# Reshaping a minibinder for an ImmA/IrrE metallo-endopeptidase

The starting design is an 86-residue minibinder that lays two helices and their connecting loop across its target, an ImmA/IrrE family metallo-endopeptidase from Bacteroidales.

Target sequence: MFRAKTGINLSEPIGAKTLLRKLKITTMYRPLSENSYGISCKSKSGRMFMMVNSNSTRGRQHFTIAHELYHLFYDESPVPHMCRETISEVERNANLFASALLLPREGLLSMLSPKEVSNRDIDLSTILKMEQLFEVSRINLLVRLKECNLISKAQFEEIKSIPVKKSAMEYGYDLSLYNPGNEGVVISDFGEKARILFERGKISEGHYLELLNLISDYHEEN

Starting binder: MSRRKGRKLTPEELEQEQINEVFAFELKYGIPDLEEDSIEEKIDFAEFILQINEAFKNLGVPLQKKFIKKVKKTLKKLKKEQKKRK

The two are predicted to dock like this:
């Protein structure tokens, strides 16, 4: 129960940047190649680092963070002779973890009308509300809804065929979720630590100001 | 923005410099609890930086060689000091 252990409500959406700060995971958003979504590393003493591909859409970035959280908290070190199927299973479990973490069944159910539940036929307007509220891609939402038995296979294929950006725009939604963002953002407690060290006399004022200038350019909003 | 050697840094060079400074700061001042890290914690963090750099090399964005040399030198010194205390 990752949500319960981290003090997150069991059914509400997750603010990824707030979660990363709470977990003290130093995170950097940088442009990576199309085939790389992100990486994470954990030290022996439990220090955690994550890099997220800023060329991915914001919805994909959100899923990447959840996927990498599985590796940071639940992944075991691979045995050198493990086959690729074992590696594929770990990645499959990371995806299942991320899907359940971002899209809790109770949160999804709370947004459905009795007719939508009984028919397993969810209105496009409800789909758009869900992806915006939980900040996920259309496909991740559809996969999760099918995993929860909340849509039929026919409904899955019907919604999947609908142009994502166009439908969101037609319903008046901001399109930032469906576009890249966050390039150059750094999430860390570096500034807080630098201030405390300066106040304790461990670094000079000049050094402190130099460190602040370093981080201020990366903490600017998109 | 800090400028080294009087030339303007590219955006990529600037990002790498800022990453290096975050890690250098944490290595020197001993984070996580705002108390000075034990020798074991400093060793662990230095090894962590080297591990991260291997991942960065696989992504084509290695940390600066000068910084990595400094980390390795610091790690060697810390391990010597650790042996003396035993």
């Amino acid at each position: 129960m990752f949500r319960a252990k981290t003090g997150i409500n069991l059914s509400e959406p997750i603010g990824a940047k707030t979660l990363l700060r709470k977990l003290k995971i130093t995170t950097m958003y940088r442009p990576l190649s199309e085939n790389s979504y992100g990486i994470s590393c954990k030290s022996k003493s439990g220090r955690m680092f994550m890099m997220v591909n800023s060329n991915s859409t914001r919805g994909r970035q959100h899923f990447t963070i959840a996927h990498e959280l599985y590796h940071l908290f639940y992944d075991e070190s691979p045995v050198p002779h493990m086959c690729r199927e074992t590696i594929s299973e770990v990645e499959r479990n990371a995806n299942l973890f991320a899907s359940a973490l971002l899209l809790p069944r109770e949160g999804l159910l709370s947004m459905l009308s009795p007719k939508e539940v009984s028919n397993r036929d969810i209105d496009l307007s409800t789909i758009l509300k869900m992806e915006q509220l939980f900040e996920v891609s259309r496909i991740n939402l559809l996969v999760r809804l099918k995993e929860c038995n909340l849509i039929s296979k026919a409904q899955f294929e019907e919604i999947k065929s609908i142009p994502v950006k166009k439908s969101a725009m037609e319903y008046g939604y901001d399109l930032s979720l469906y576009n890249p963002g966050n390039e150059g953002v750094v999430i860390s407690d570096f500034g807080e630590k630098a201030r405390i060290l300066f106040e304790r006399g461990k670094i000079s004022e000049g050094h402190y100001l130099e460190l602040l200038n370093l981080i201020s350019d990366y903490h600017e909003e998109n | 923005m800090s400028r080294r050697k009087g030339r303007k840094l590219t955006p990529e060079e600037l990002e790498q410099e800022q990453i290096n400074e975050v890690f250098a700061f944490e290595l020197k001042y001993g984070i996580p609890d705002l108390e000075e890290d034990s020798i074991e914690e400093k060793i662990d963090f230095a090894e962590f930086i080297l591990q991260i750099n291997e991942a960065f090399k696989n992504l084509g964005v290695p940390l600066q060689k000068k910084f990595i040399k400094k980390v390795k030198k610091t790690l060697k010194k810390l391990k010597k000091e650790q042996k003396k205390r035993k």

On the binder's first helix, E15 forms a salt bridge with target R30, and F25 rests in a largely hydrophobic patch around target F190, L197 and L211. The second helix sets binder F48, I52 and F56 against the target strands carrying C41, F49 and M51.

All structures and binding effects here are computed, not measured. Each variant mutates the template, the best binder so far.

## 1. Positions 23 and 48

Is the variant with F to W at position 23 and F to L at position 48 an improvement?

No, it is a predicted step backward. In the template, binder F23 touches target M28 and F49, while binder F48 spans target C41–S43 and R47–F49. The variant cannot be placed reliably, so its contacts are unknown. Tryptophan may crowd its site, or leucine may cover too little.

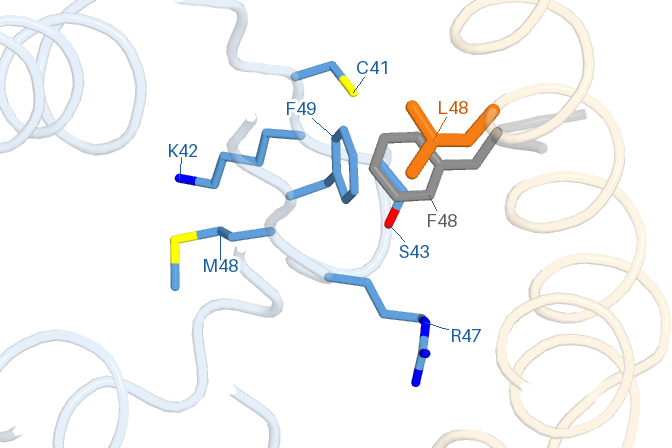
F to L at position 48, with the old side chain gray, the new one orange, and target C41–S43 and R47–F49 blue. The close-ups each come from a single predicted structure, whose polar contacts are dashed; some don't hold up in repeat predictions, and the text doesn't count them.

## 2. Position 15

Which direction does binding move with E to Q at position 15?

Upward, in the prediction, and this becomes the template. Glutamate pairs with target R30 but sits near the negative target E183. Neutral glutamine lies against target M28, G184 and V186 and hydrogen-bonds to the backbone of Y29 and V185. Binder E12 takes over the salt bridge. Less repulsion and a better backbone fit probably both help.

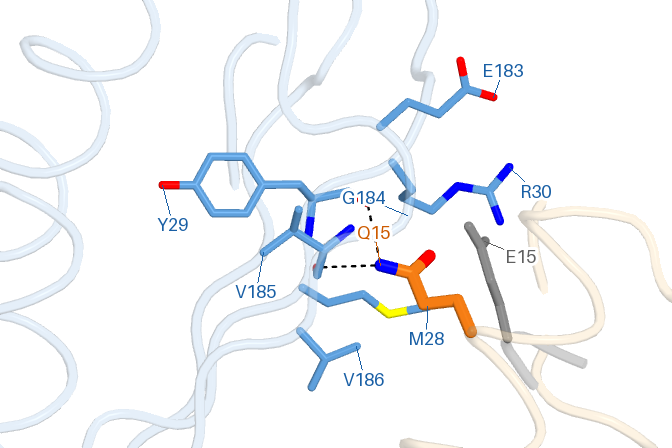
E to Q at position 15, with target M28–R30 and E183–V186.

## 3. Positions 33 and 52

Is it true that D to F at position 33 with I to D at position 52 changes binding very little?

No, predicted binding deteriorates sharply. Binder D33 only grazes target K24, whereas I52 rests on target C41 and F49. No dependable bound arrangement emerges for the variant. Putting a charge against that nonpolar surface is the likelier cause, though neither mutation is tested alone.

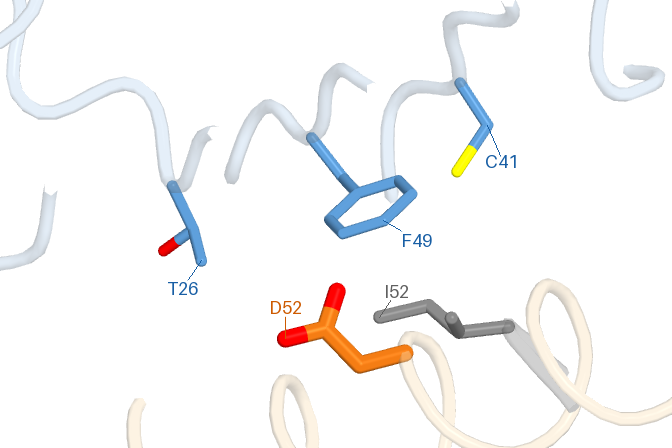
I to D at position 52, with target T26, C41 and F49.

## 4. Positions 21 and 48

Does the design bind better with E to Y at position 21 and F to T at position 48?

No, it is expected to bind worse. Tyrosine keeps glutamate's contact with target L214 and adds F190 and L211. Threonine, however, reaches only target S43 within the broad patch that phenylalanine covers. That loss plausibly outweighs any gain from tyrosine.

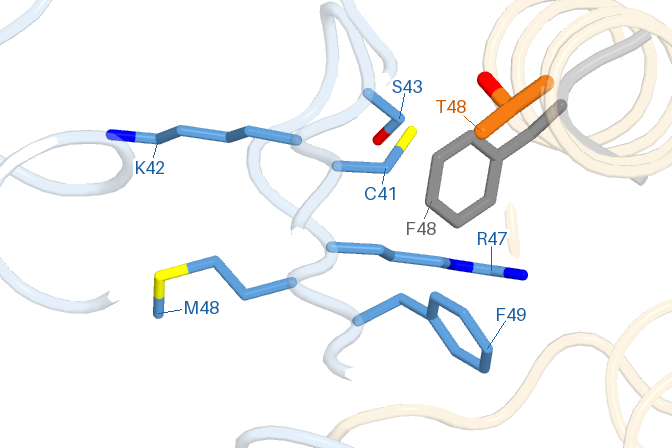
F to T at position 48, with target C41–S43 and R47–F49.

## 5. Position 15

What does Q to D at position 15 do to affinity?

It lowers the computed affinity. The shorter aspartate touches target R30 but loses glutamine's backbone hydrogen bonds and returns a negative charge to the neighborhood of target E183. Salt bridges from binder E12 to target R30 and binder E26 to target R47 also disappear. Both acids now trail glutamine, suggesting that this site disfavors negative charge.

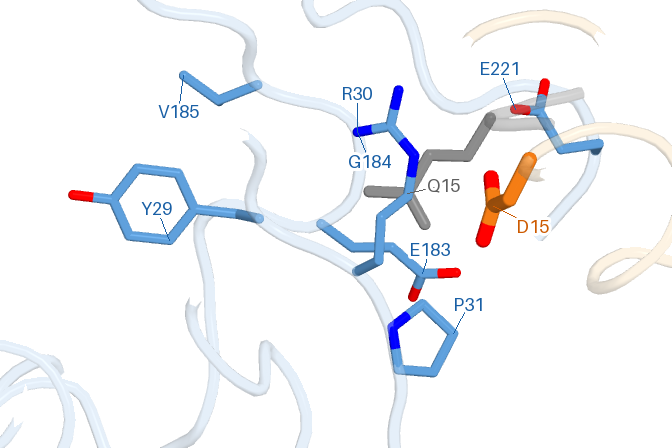
Q to D at position 15, with target Y29–P31 and E183–V185.

## 6. Positions 12 and 22

Does the variant with E to L at position 12 and V to E at position 22 improve on the template?

Yes, it is a predicted improvement, and both mutations carry forward. Binder L12 trades a salt bridge to target R30 for packing against R30, P31 and E183, removing another acid from that area. Binder E22 keeps valine's contact with target F190 and adds a hydrogen bond to S188. Either mutation could be responsible.

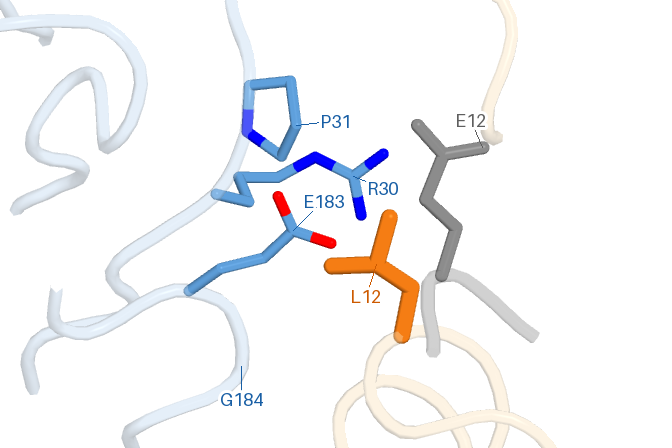
E to L at position 12, with target R30, P31, E183 and G184.

## 7. Positions 31 and 48

Which way does binding move with I to V at position 31 and F to E at position 48?

Downward, as modelled. Valine touches target R47 just as isoleucine does. Glutamate hydrogen-bonds to target S43 and the backbone of K44 and S45, but gives up most of the ring's packing, while binder D44 loses its own bonds to that stretch. The new polar contacts seem a poor substitute for an aromatic surface.

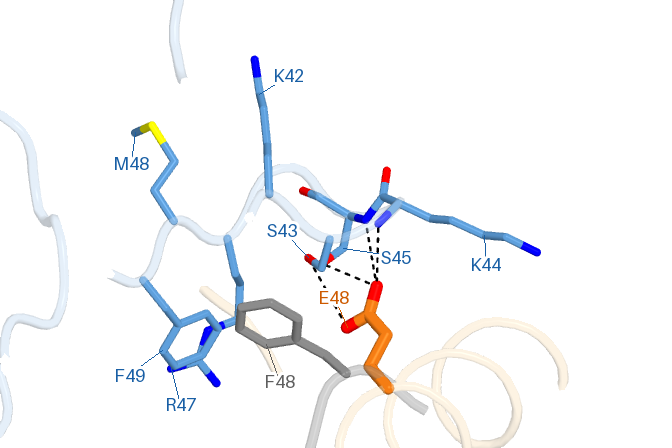
F to E at position 48, with target K42–S45 and R47–F49.

## 8. Positions 35 and 56

Is it true that E to A at position 35 with F to L at position 56 makes little difference?

No, predicted binding improves, and this becomes the template. Binder E35 only brushes target R200, and alanine makes no lasting contact. Leucine stays on target F49 and M51 but lets go of M28. Meanwhile, binder Q51 gains a hydrogen bond to the target K42 backbone, and binder V61 reaches target L32. The smaller leucine may let the helix settle, though its effect is not isolated.

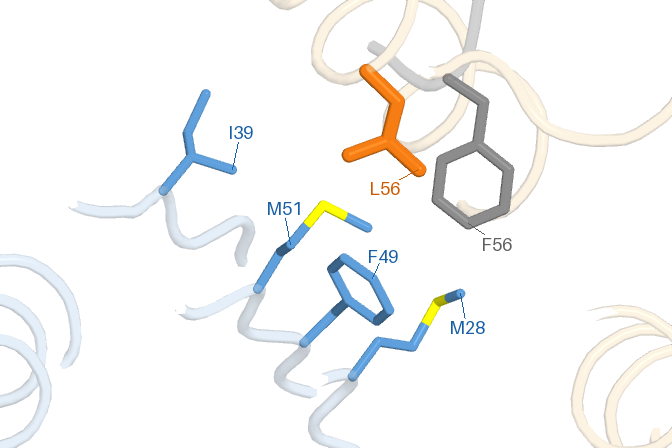
F to L at position 56, with target M28, I39, F49 and M51.

## 9. Positions 11 and 15

Does the design bind better with P to N at position 11 and Q to T at position 15?

No, computed binding is worse. Position 11 stays at the fringe of the interface. Threonine preserves glutamine's packing but bonds to the target backbone at G184 instead of Y29 and V185, and binder L56 loses target F49. Threonine may be too short to bridge the strands, although asparagine could share the blame.

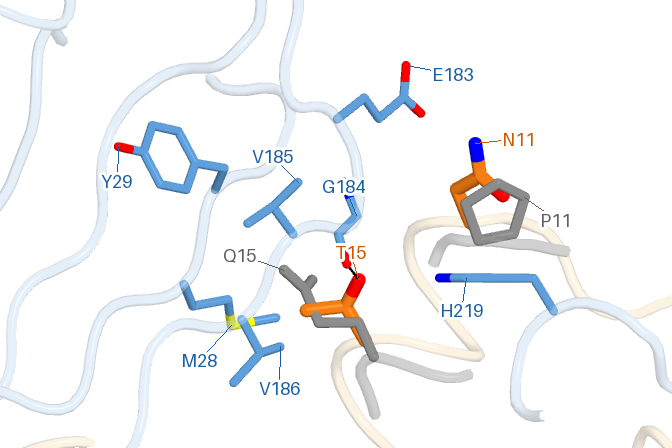
Q to T at position 15 and P to N at position 11, with target M28, Y29 and E183–V186.

## 10. Position 32

What does P to A at position 32 do to affinity?

Nothing meaningful: predicted affinity holds steady, and the template stays. Proline lies against target K193, I196 and L197, with a backbone hydrogen bond to R200, whereas alanine merely skims target R47. The contacts do not explain why this loss costs so little.

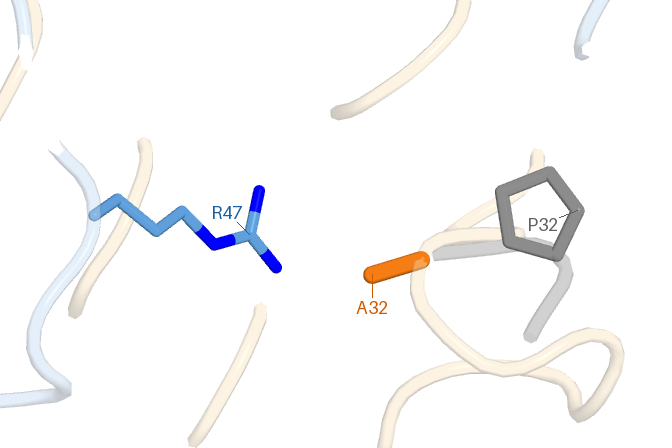
P to A at position 32 near target R47, with the old binder overlaid on the new pose.

## 11. Position 22

Is the variant with E to T at position 22 an improvement?

No, it is predicted to be on par and is not kept. Threonine retains the contact with target F190 but loses the hydrogen bond to S188. Neither that bond nor glutamate's charge appears essential.

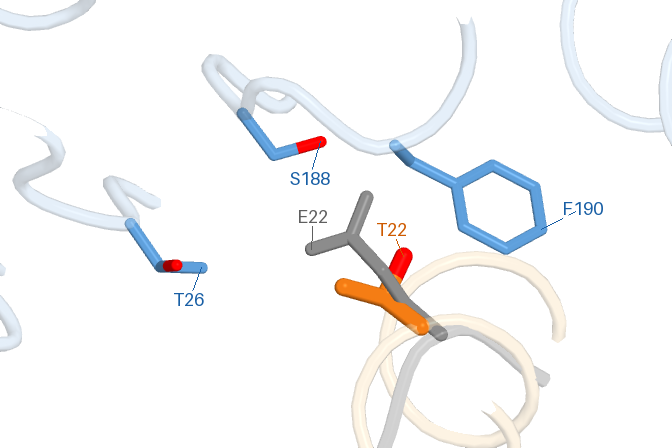
E to T at position 22, with target T26, S188 and F190.

## 12. Position 11

Which direction does binding move with P to A at position 11?

Nowhere: modelled binding stays flat, and proline remains. Both residues make only glancing contact with target E183 and G184, so there is probably little to gain or lose.

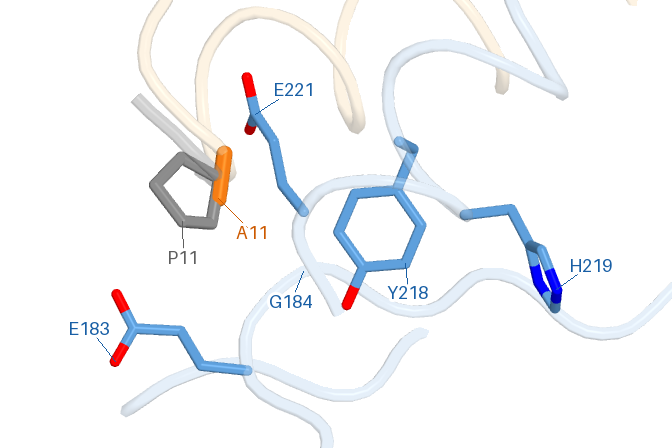
P to A at position 11, with target E183, G184 and Y218.

## 13. Positions 19 and 36

Is it true that I to V at position 19 with E to Q at position 36 changes binding very little?

Yes, according to the prediction, and neither is adopted. Valine, a carbon smaller than isoleucine, still reaches target M28 and V186. Position 36 has no persistent contact, whether charged or neutral.

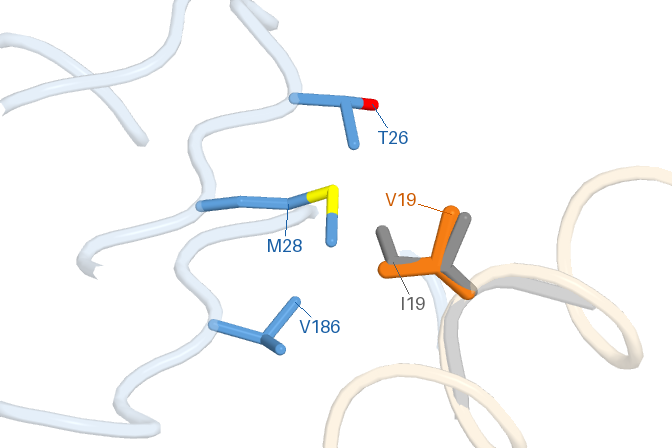
I to V at position 19, with target T26, M28 and V186.

## 14. Position 4

Does the design bind better with R to N at position 4?

No, expected binding is about the same, so the template stands. Neither side chain engages the target steadily, which likely explains why removing the positive charge matters little.

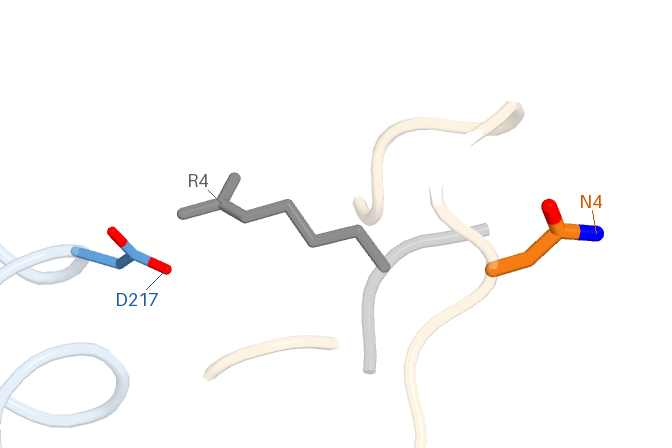
R to N at position 4, with target D217.

## 15. Positions 34 and 36

What do L to V at position 34 and E to L at position 36 do to affinity?

Computed affinity holds steady, and neither is kept. Position 34 loses a faint contact with target R200, while position 36 gains one with target R47. Binder P32 also loses its backbone bond to target R200, again suggesting that the loop's exact contacts are dispensable.

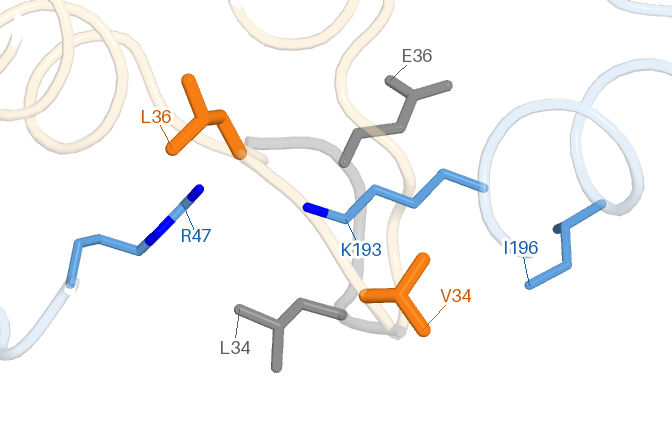
L to V at position 34 and E to L at position 36, with target R47, K193 and I196 and the old binder overlaid on the new pose.

## What does this target want from a binder?

The best design is variant 8, predicted to bind far better than the start. It carries E to L at position 12, E to Q at position 15, V to E at position 22, E to A at position 35 and F to L at position 56.

Final binder: MSRRKGRKLTPLELQQEQINEEFAFELKYGIPDLAEDSIEEKIDFAEFILQINEALKNLGVPLQKKFIKKVKKTLKKLKKEQKKRK

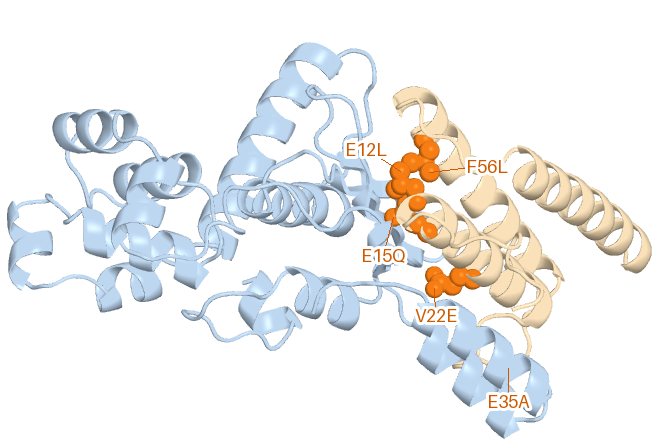
The final complex, with the target pale blue, the binder pale orange and side chains that differ from the start as orange spheres.

On the binder's first helix, the predictions favor glutamine at position 15, neutral beside target E183 and long enough to bond to the backbone of Y29 and V185. Leucine at position 12 is favored together with glutamate at 22, where threonine serves about as well. Position 19 accepts either isoleucine or valine. Binder F25 and Y29 cover the target's hydrophobic patch around L197, and binder E26 pairs with target R47 and K193, though these positions go untested.

On the second helix, the predictions favor nonpolar side chains against the target's strands: phenylalanine at position 48, isoleucine at 52 and leucine at 56, each judged from paired mutations. Binder positions 4, 32, 34 and 36 tolerate the changes tried, as does position 11 with alanine.

The predictions argue against an acid at position 15 and, less directly, against threonine there, a charge at 52, or a smaller or polar replacement for the ring at 48.